Antibody recognition of a Bacillota spore coat protein

The starting design was an antibody Fv lying against a helical surface of a spore coat protein from Bacillota. All structures and binding outcomes described here were computed, not measured.

Target sequence: MNLSTKEVNYLKDHLSWELAAAKKCYNHGQQCQDQKLSQLLDDIGRMHQENFVDILNYVNQKAKEV

Starting design: VH: QVQLVQSGAEVKKPGASVKVSCKASGYTLALLIINWVRQAPGQGLEWIGWINIYIDATKYNEKFKGRVTMTRDTSISTAYMELSRLRSDDTAVYYCATEARGLPYALSYWGQGTLVTVSS VL: DIQMTQSPSSLSASVGDRVTITCKASQNVYSYLAWFQQKPGKAPKALIYSASNLASGVPSRFSGSGSGTDFTLTISSLQPEDFATYYCQQAYGSSWTFGQGTKLEIK

Co-folded model of the target and the binder:
């Protein structure tokens, strides 16, 4: 079954939030003087990107089922 | 299966610039972060930096800041690395390599390499 | 920058041998350490990530250990296809760095 219009809008918003969070993590990490905190922010940024990938892969799979 | 295909070999004079491309194909979302690494003849590996294809995020090796610019074109899944003010010691094979989902900080897939020769 | 020093720089070994290569970081890199294999004329191949996790498709005879500043790559029973140059790489510092490489040759 295809995703509803409401579900598509939720996913678009969530995808946008995951990328924005990743970008902030990477940018803040590079501005940190504390090297361990900088690395933790890089780790968290990658977690947000993996969430983005998982959601996008699911959306792409649903689009092929049409 | 992710594949990275790089632009062809370049011959440049000192003082010039070079721009190497890296096009990703296959499962595109495994290619969110493209790293650039070079290897001078008979030498080891040197990391240049990474660029995220989908968001405005980069990280540069301090050694190359001021001479390197990494850019991307998300619509064709391509990353670029431009190195300016070339010197003879910039002669190297330039690789792009991706960090894959689930293998953090590992360079899991590599392009074929682009030989850049800087000579008078 | 964080310097990565590999030992030995080269070694000769026979098929079936247990081989150990070490990598020492000039500062604590926690477990942000990867190992690569490179054969002449080829791009490097990832073996180990996060100090001890085997990369996809890599034979179980390869293993990594260590944290902080001292790391080890072990090949438990050397195979003919394992003769190559091996590099460690830290991904903790603001600039990522590789070790100088260890060339593993057939005896």
């Amino acid at each position: 079954m295809n995703l509803s219009t409401k579900e598509v809008n939720y996913l678009k918003d969530h995808l946008s939030w995951e990328l924005a969070a990743a970008k902030k993590c990477y940018n803040h990490g590079q501005q940190c003087q504390d090297q361990k905190l900088s690395q933790l922010l890089d780790d968290i940024g990658r977690m947000h990107q993996e969430n983005f990938v998982d959601i996008l892969n699911y959306v792409n799979q649903k689009a092929k089922e049409v | 299966q992710v594949q990275l295909v790089q632009s062809g070999a370049e011959v440049k004079k000192p003082g010039a610039s070079v721009k190497v491309s890296c096009k990703a194909s296959g499962y595109t979302l495994a290619l969110l972060i493209i790293n650039w690494v070079r290897q001078a003849p008979g030498q080891g590996l040197e990391w240049i930096g990474w660029i995220n294809i989908y968001i405005d995020a980069t990280k540069y090796n301090e050694k190359f800041k001021g001479r390197v610019t990494m850019t991307r074109d998300t619509s064709i899944s391509t990353a670029y690395m431009e190195l300016s003010r070339l010197r003879s010691d910039d002669t190297a094979v330039y690789y792009c390599a991706t960090e894959a989902r689930g293998l953090p900080y590992a360079l899991s897939y590599w392009g074929q390499g682009t030989l850049v020769t800087v000579s008078s | 920058d964080i310097q990565m020093t590999q030992s030995p720089s080269s070694l000769s070994a026979s098929v079936g041998d247990r081989v150990t290569i070490t990598c020492k970081a000039s500062q604590n890199v926690y477990s942000y350490l990867a190992w690569f294999q490179q054969k002449p004329g080829k791009a490097p191949k990832a073996l180990i990530y996060s100090a001890s996790n085997l990369a996809s498709g890599v034979p179980s005879r390869f293993s990594g250990s260590g944290s902080g500043t001292d790391f080890t790559l072990t090949i438990s029973s050397l195979q003919p296809e394992d003769f190559a140059t091996y590099y460690c790489q830290q991904a903790y510092g603001s600039s990522w760095t590789f070790g100088q490489g260890t060339k593993l040759e057939i005896k």

Residues are numbered sequentially along each chain, not by an antibody convention. The heavy-chain CDR-H2 loop covered the target's Leu19 to Gln30, while CDR-H3 met a polar stretch containing target Asp43, Arg46, Glu50 and Asp54. Light-chain tyrosines lay beside target Gln35 to Asp43. This design was the first baseline, and each variant was built from and compared with the baseline of the moment.

When tryptophan in place of heavy-chain Ile33 was modeled with glutamate in place of heavy-chain Tyr105, the complex was destabilized. The tryptophan kept the contacts with target Arg46 and Gln49 and reached Tyr26. The tyrosine had hydrogen-bonded to target Gln39 and Asp43, whereas the glutamate, possibly repelled by that aspartate, found no lasting partner.

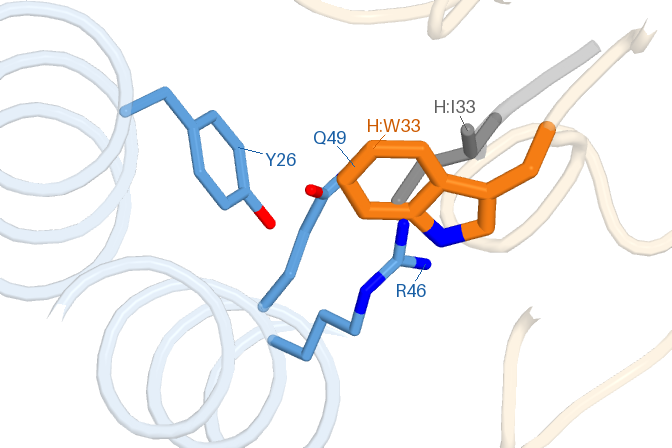
Tryptophan in place of heavy-chain Ile33 beside target Tyr26, Arg46 and Gln49, with the old side chain gray, the new one orange and target residues blue. Here and below, any dashes link polar atoms that lie close in one sampled model; some don't hold up in repeat predictions, and the text doesn't count them.

For the variant with glycine in place of heavy-chain Asn52 and phenylalanine in place of light-chain Tyr30, predicted binding strength grew. Glycine gave up a hydrogen bond to target Gln49, which heavy-chain Ile55 now touched, and phenylalanine stayed against target Lys36. Heavy-chain Pro104 gained contact with target Arg46, while light-chain Tyr92 left Lys36. Removing the asparagine may have let the loop settle, but neither change was tested alone. Both entered the baseline.

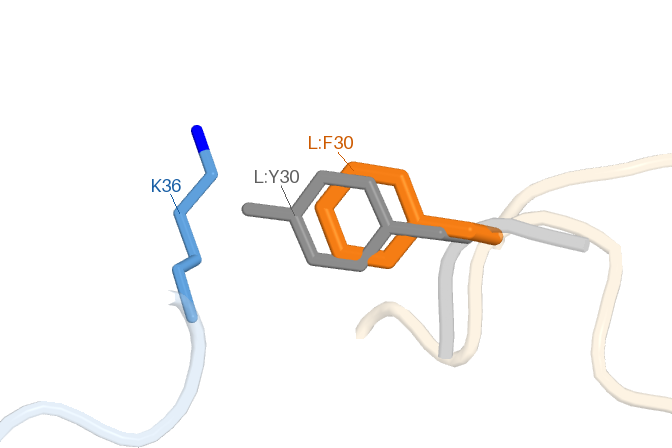
Phenylalanine in place of light-chain Tyr30, beside target Lys36.

The variant carrying arginine in place of heavy-chain Glu99 and isoleucine in place of heavy-chain Arg101 was predicted to be a severely compromised binder. It could not be placed reliably on the target, so its contacts are unknown. The original residues had formed salt bridges with target Arg46 and Asp54, respectively, and reversing one charge while removing the other probably spoiled that match.

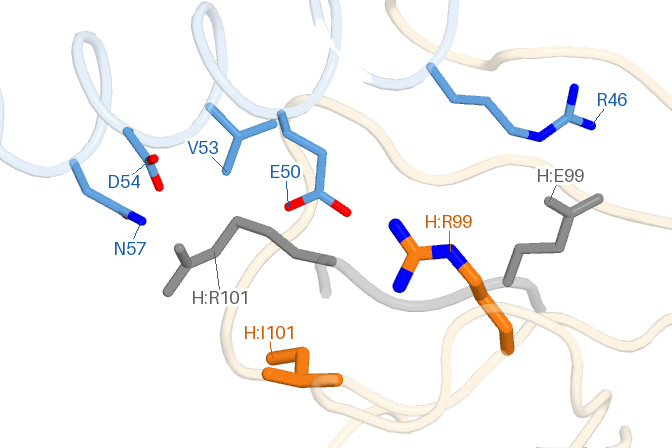
Arginine in place of heavy-chain Glu99 and isoleucine in place of heavy-chain Arg101, overlaid on the baseline's pose near target Arg46, Glu50 and Asp54.

With valine in place of light-chain Tyr32, predicted affinity was reduced. The tyrosine had rested against target Gln39 and Asp43 and hydrogen-bonded to the latter. Valine only grazed Gln39, apparently too short to span the gap and with no hydroxyl to offer.

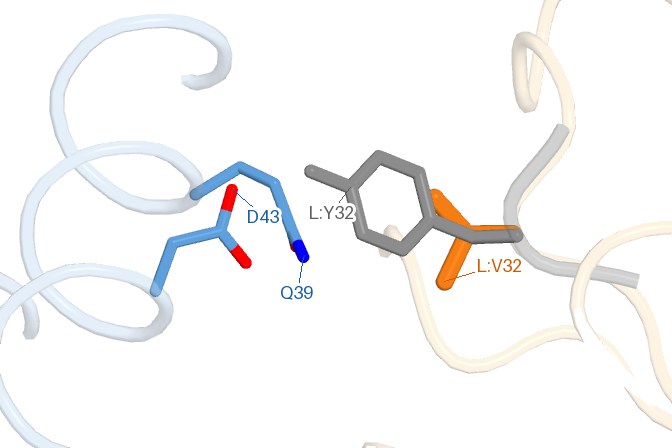
Valine in place of light-chain Tyr32, with target Gln39 and Asp43.

Modeling glutamine in place of heavy-chain Ile33 together with tyrosine in place of heavy-chain Pro104 gave a less stable complex. Glutamine traded packing against target Arg46 and Gln49 for hydrogen bonds to Tyr26 and Gln49. Tyrosine kept the proline's contact with target Arg46 and bonded to Glu50, while heavy-chain Arg101 lost target Val53. The added hydrogen bonds may not have repaid the loss of nonpolar packing or loop rigidity.

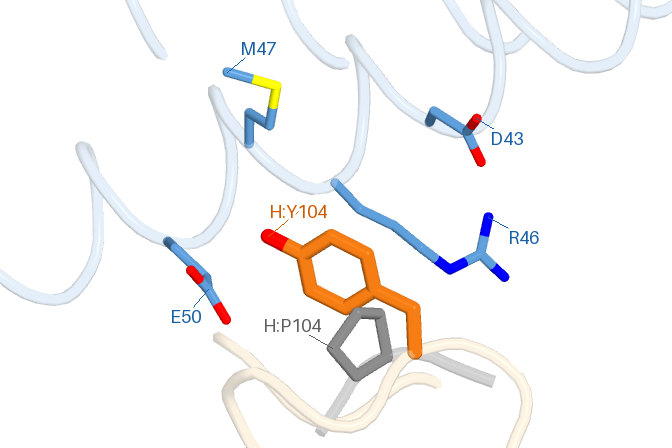
Tyrosine in place of heavy-chain Pro104, near target Asp43, Arg46, Met47 and Glu50.

With tryptophan in place of heavy-chain Tyr27 and arginine in place of light-chain Tyr92, the expected strength of binding shrank. The tryptophan merely brushed target Asn57, from a position that had held no persistent contact. Arginine kept target Gln39 but lost Gln35, and light-chain Phe30 left target Lys36. A positive charge near that lysine may have been unfavorable.

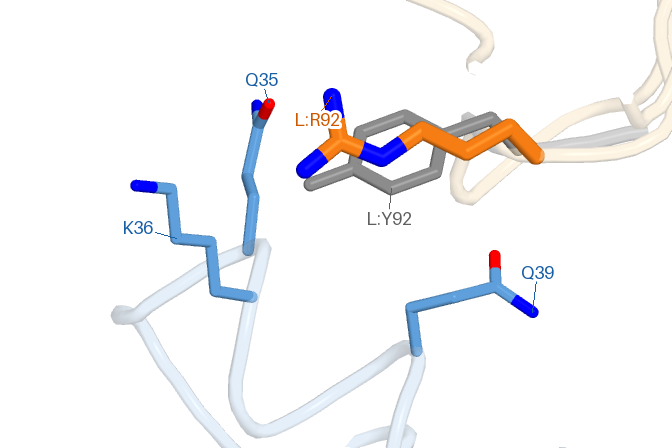
Arginine in place of light-chain Tyr92, with target Gln35, Lys36 and Gln39.

The variant with aspartate in place of heavy-chain Tyr105 and leucine in place of light-chain Phe30 behaved in the model as a much poorer binder. Neither new residue engaged the target. Leucine lost the contact with target Lys36, and aspartate lost the tyrosine's hydrogen bonds to target Gln39, Asp42 and Asp43. A short acidic side chain seemed ill suited to this acidic patch.

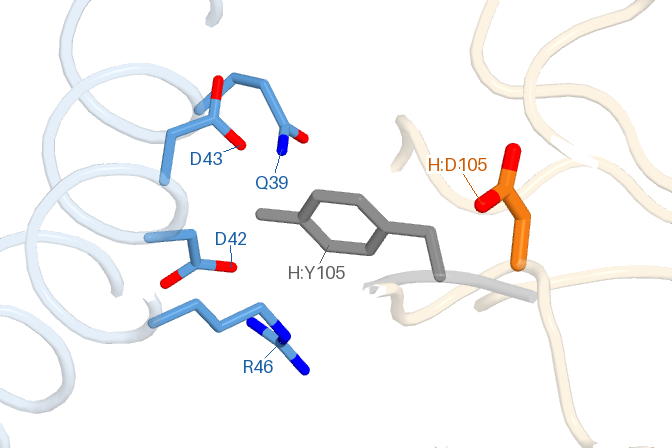
Aspartate in place of heavy-chain Tyr105, with target Gln39, Asp42, Asp43 and Arg46.

After proline was put in place of heavy-chain Lys59 and alanine in place of heavy-chain Gly102, computed affinity fell sharply. Proline still touched target Gln30 but forfeited the lysine's salt bridge with Asp42. Neighboring heavy-chain Thr58 lost its backbone hydrogen bond to Gln30, suggesting a distorted strand. Alanine preserved the backbone bond to target Glu50, though it may have carried a cost of its own.

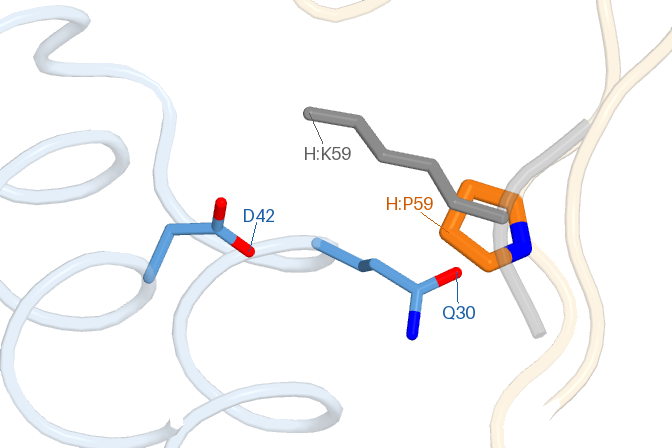
Proline in place of heavy-chain Lys59, with target Gln30 and Asp42.

When tyrosine in place of heavy-chain Pro104 was modeled with serine in place of light-chain Ala91, the complex was destabilized. Serine, like alanine, only skimmed target Gln39. The tyrosine again added a hydrogen bond to target Glu50, and heavy-chain Arg101 again lost target Val53. The repetition suggested that the larger ring unsettled CDR-H3, although it was never tested alone.

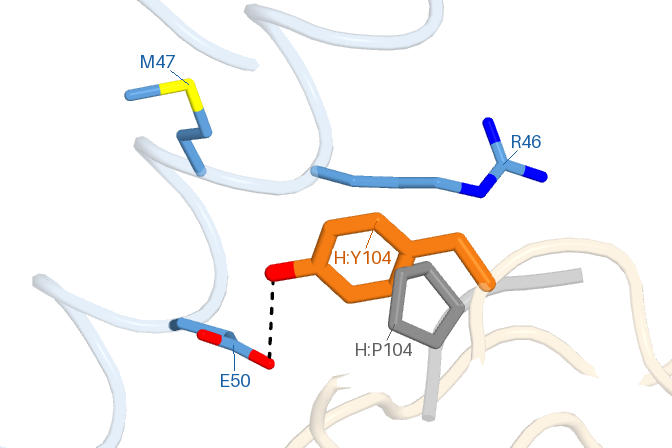
Tyrosine in place of heavy-chain Pro104, beside target Arg46, Met47 and Glu50.

For the variant with proline in place of heavy-chain Ala100 and glycine in place of heavy-chain Tyr105, predicted binding weakened. Proline lost only a faint contact with target Glu50, but glycine abandoned the tyrosine's whole network from target Gln39 to Arg46, the likelier cost. The salt bridge between heavy-chain Asp56 and target Lys23 also disappeared.

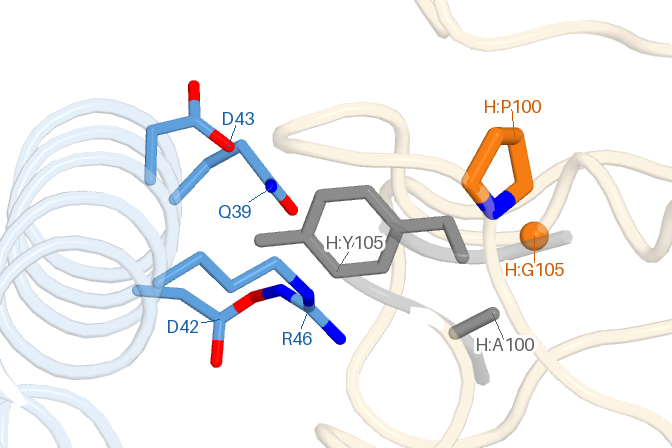
Glycine in place of heavy-chain Tyr105 and proline in place of heavy-chain Ala100, with target Gln39, Asp42, Asp43 and Arg46.

The variant with asparagine in place of light-chain Tyr92 was predicted to bind about as well as the baseline, which was retained. Close contact with target Gln35 and Gln39 dwindled to a light touch, while heavy-chain Leu32 gained target Glu50. The ring at this edge of the interface appeared dispensable.

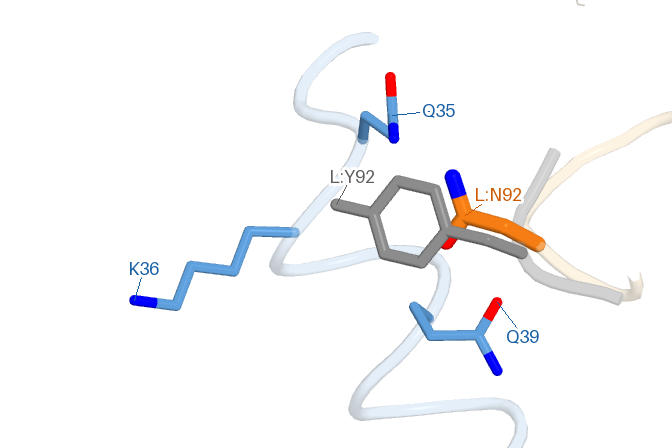
Asparagine in place of light-chain Tyr92, with target Gln35, Lys36 and Gln39.

With leucine in place of heavy-chain Ala57 and phenylalanine in place of light-chain Tyr32, predicted affinity was greatly reduced. Leucine extended the alanine's contact with target Tyr26 to Lys23 and Asn27, but heavy-chain Asp56 lost its salt bridge and heavy-chain Ile55 left target Gln49. Phenylalanine kept the tyrosine's packing without its hydrogen bond to target Asp43. Crowding, the missing hydroxyl or both could have been responsible.

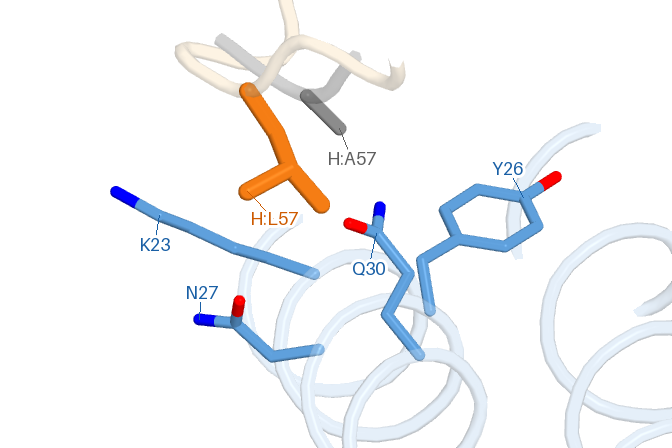
Leucine in place of heavy-chain Ala57, with target Lys23, Tyr26, Asn27 and Gln30.

When glutamine in place of heavy-chain Tyr105 was modeled alone, the complex lost stability. Glutamine still bonded to target Asp43 and lay against Arg46, but the bonds to Gln39 and the target backbone vanished. Even a neutral hydrogen-bonding residue seemed unable to match the reach of the tyrosine.

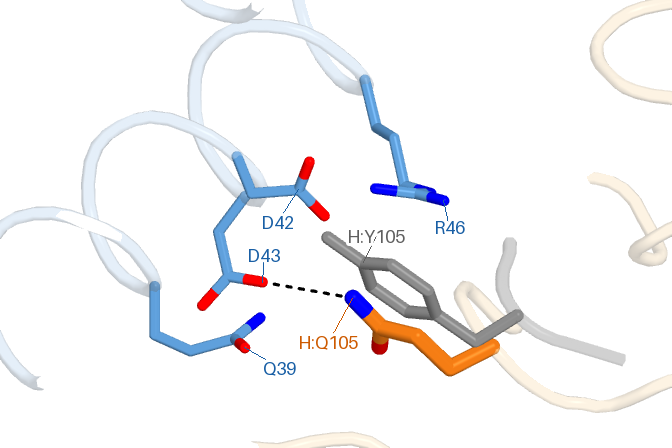
Glutamine in place of heavy-chain Tyr105, with target Gln39, Asp42, Asp43 and Arg46.

For the variant with valine in place of heavy-chain Ile55, computed binding strength grew. Valine kept target Leu19, Tyr26 and Gln49 and recovered Ala22 and Lys23, which the isoleucine had touched in the starting design. The smaller branched side chain probably nestled more closely against the helix. This variant became the baseline.

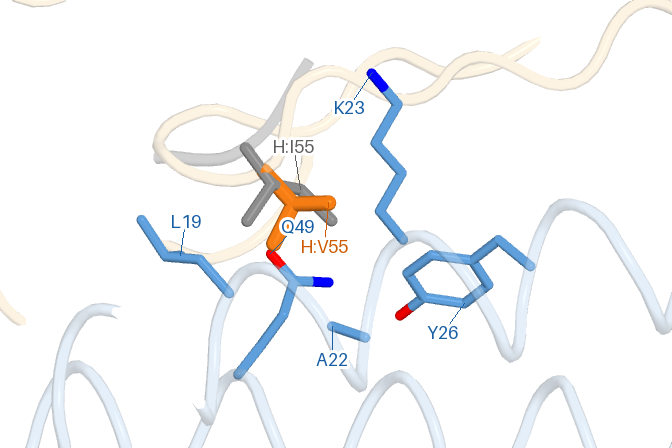
Valine in place of heavy-chain Ile55, among target Leu19, Ala22, Lys23, Tyr26 and Gln49.

The variant with asparagine in place of heavy-chain Tyr105 and threonine in place of light-chain Tyr32 was predicted to be a far weaker binder. Asparagine bonded only to target Arg46, and threonine no longer held the target. Both tyrosines had engaged target Gln39 and Asp43, which these shorter polar residues apparently could not reach.

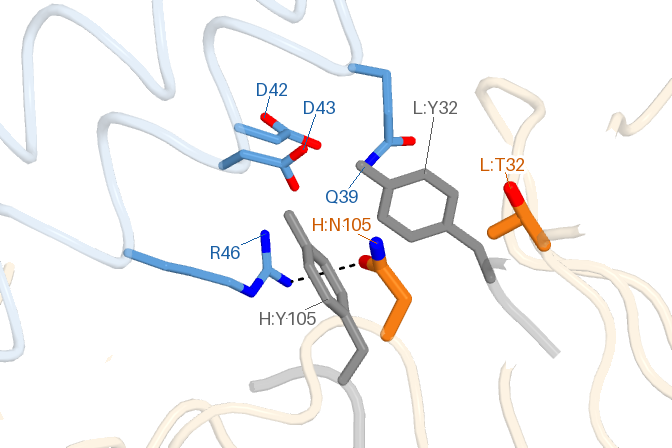
Asparagine in place of heavy-chain Tyr105 and threonine in place of light-chain Tyr32, with target Gln39, Asp42, Asp43 and Arg46.

The best design thus carried heavy-chain Gly52 and Val55 and light-chain Phe30. Its interface was modeled with confidence, and it was predicted to bind far better than the starting design.

Final design: VH: QVQLVQSGAEVKKPGASVKVSCKASGYTLALLIINWVRQAPGQGLEWIGWIGIYVDATKYNEKFKGRVTMTRDTSISTAYMELSRLRSDDTAVYYCATEARGLPYALSYWGQGTLVTVSS VL: DIQMTQSPSSLSASVGDRVTITCKASQNVFSYLAWFQQKPGKAPKALIYSASNLASGVPSRFSGSGSGTDFTLTISSLQPEDFATYYCQQAYGSSWTFGQGTKLEIK

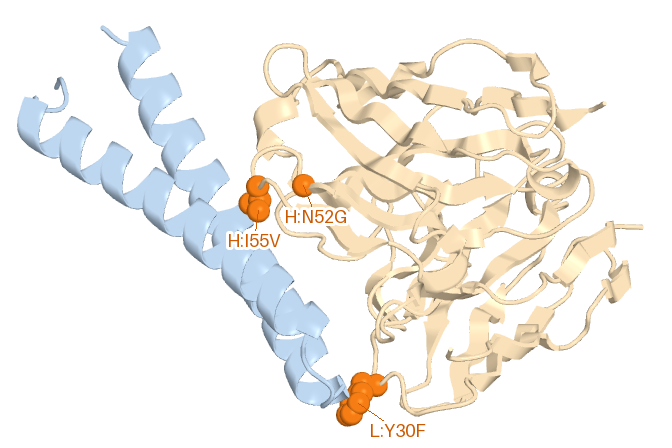
The final complex, with the target pale blue, the binder pale orange and side chains that differ from the start as orange spheres.

The predictions favored tyrosines at heavy-chain 105 and light-chain 32, long enough to hydrogen-bond to the target around Asp43, and a compact hydrophobic residue at heavy-chain 55 against target Leu19 to Tyr26. On evidence from paired changes only, they also favored heavy-chain Glu99, Arg101 and Lys59 opposite target Arg46, Asp54 and Asp42, along with heavy-chain Ile33 and Gly52 and light-chain Phe30. Light-chain 92 tolerated a smaller neutral residue. Shorter or acidic replacements for the central tyrosines were best avoided, as, less certainly, were bulk at heavy-chain 57 or 104 and proline at heavy-chain 59.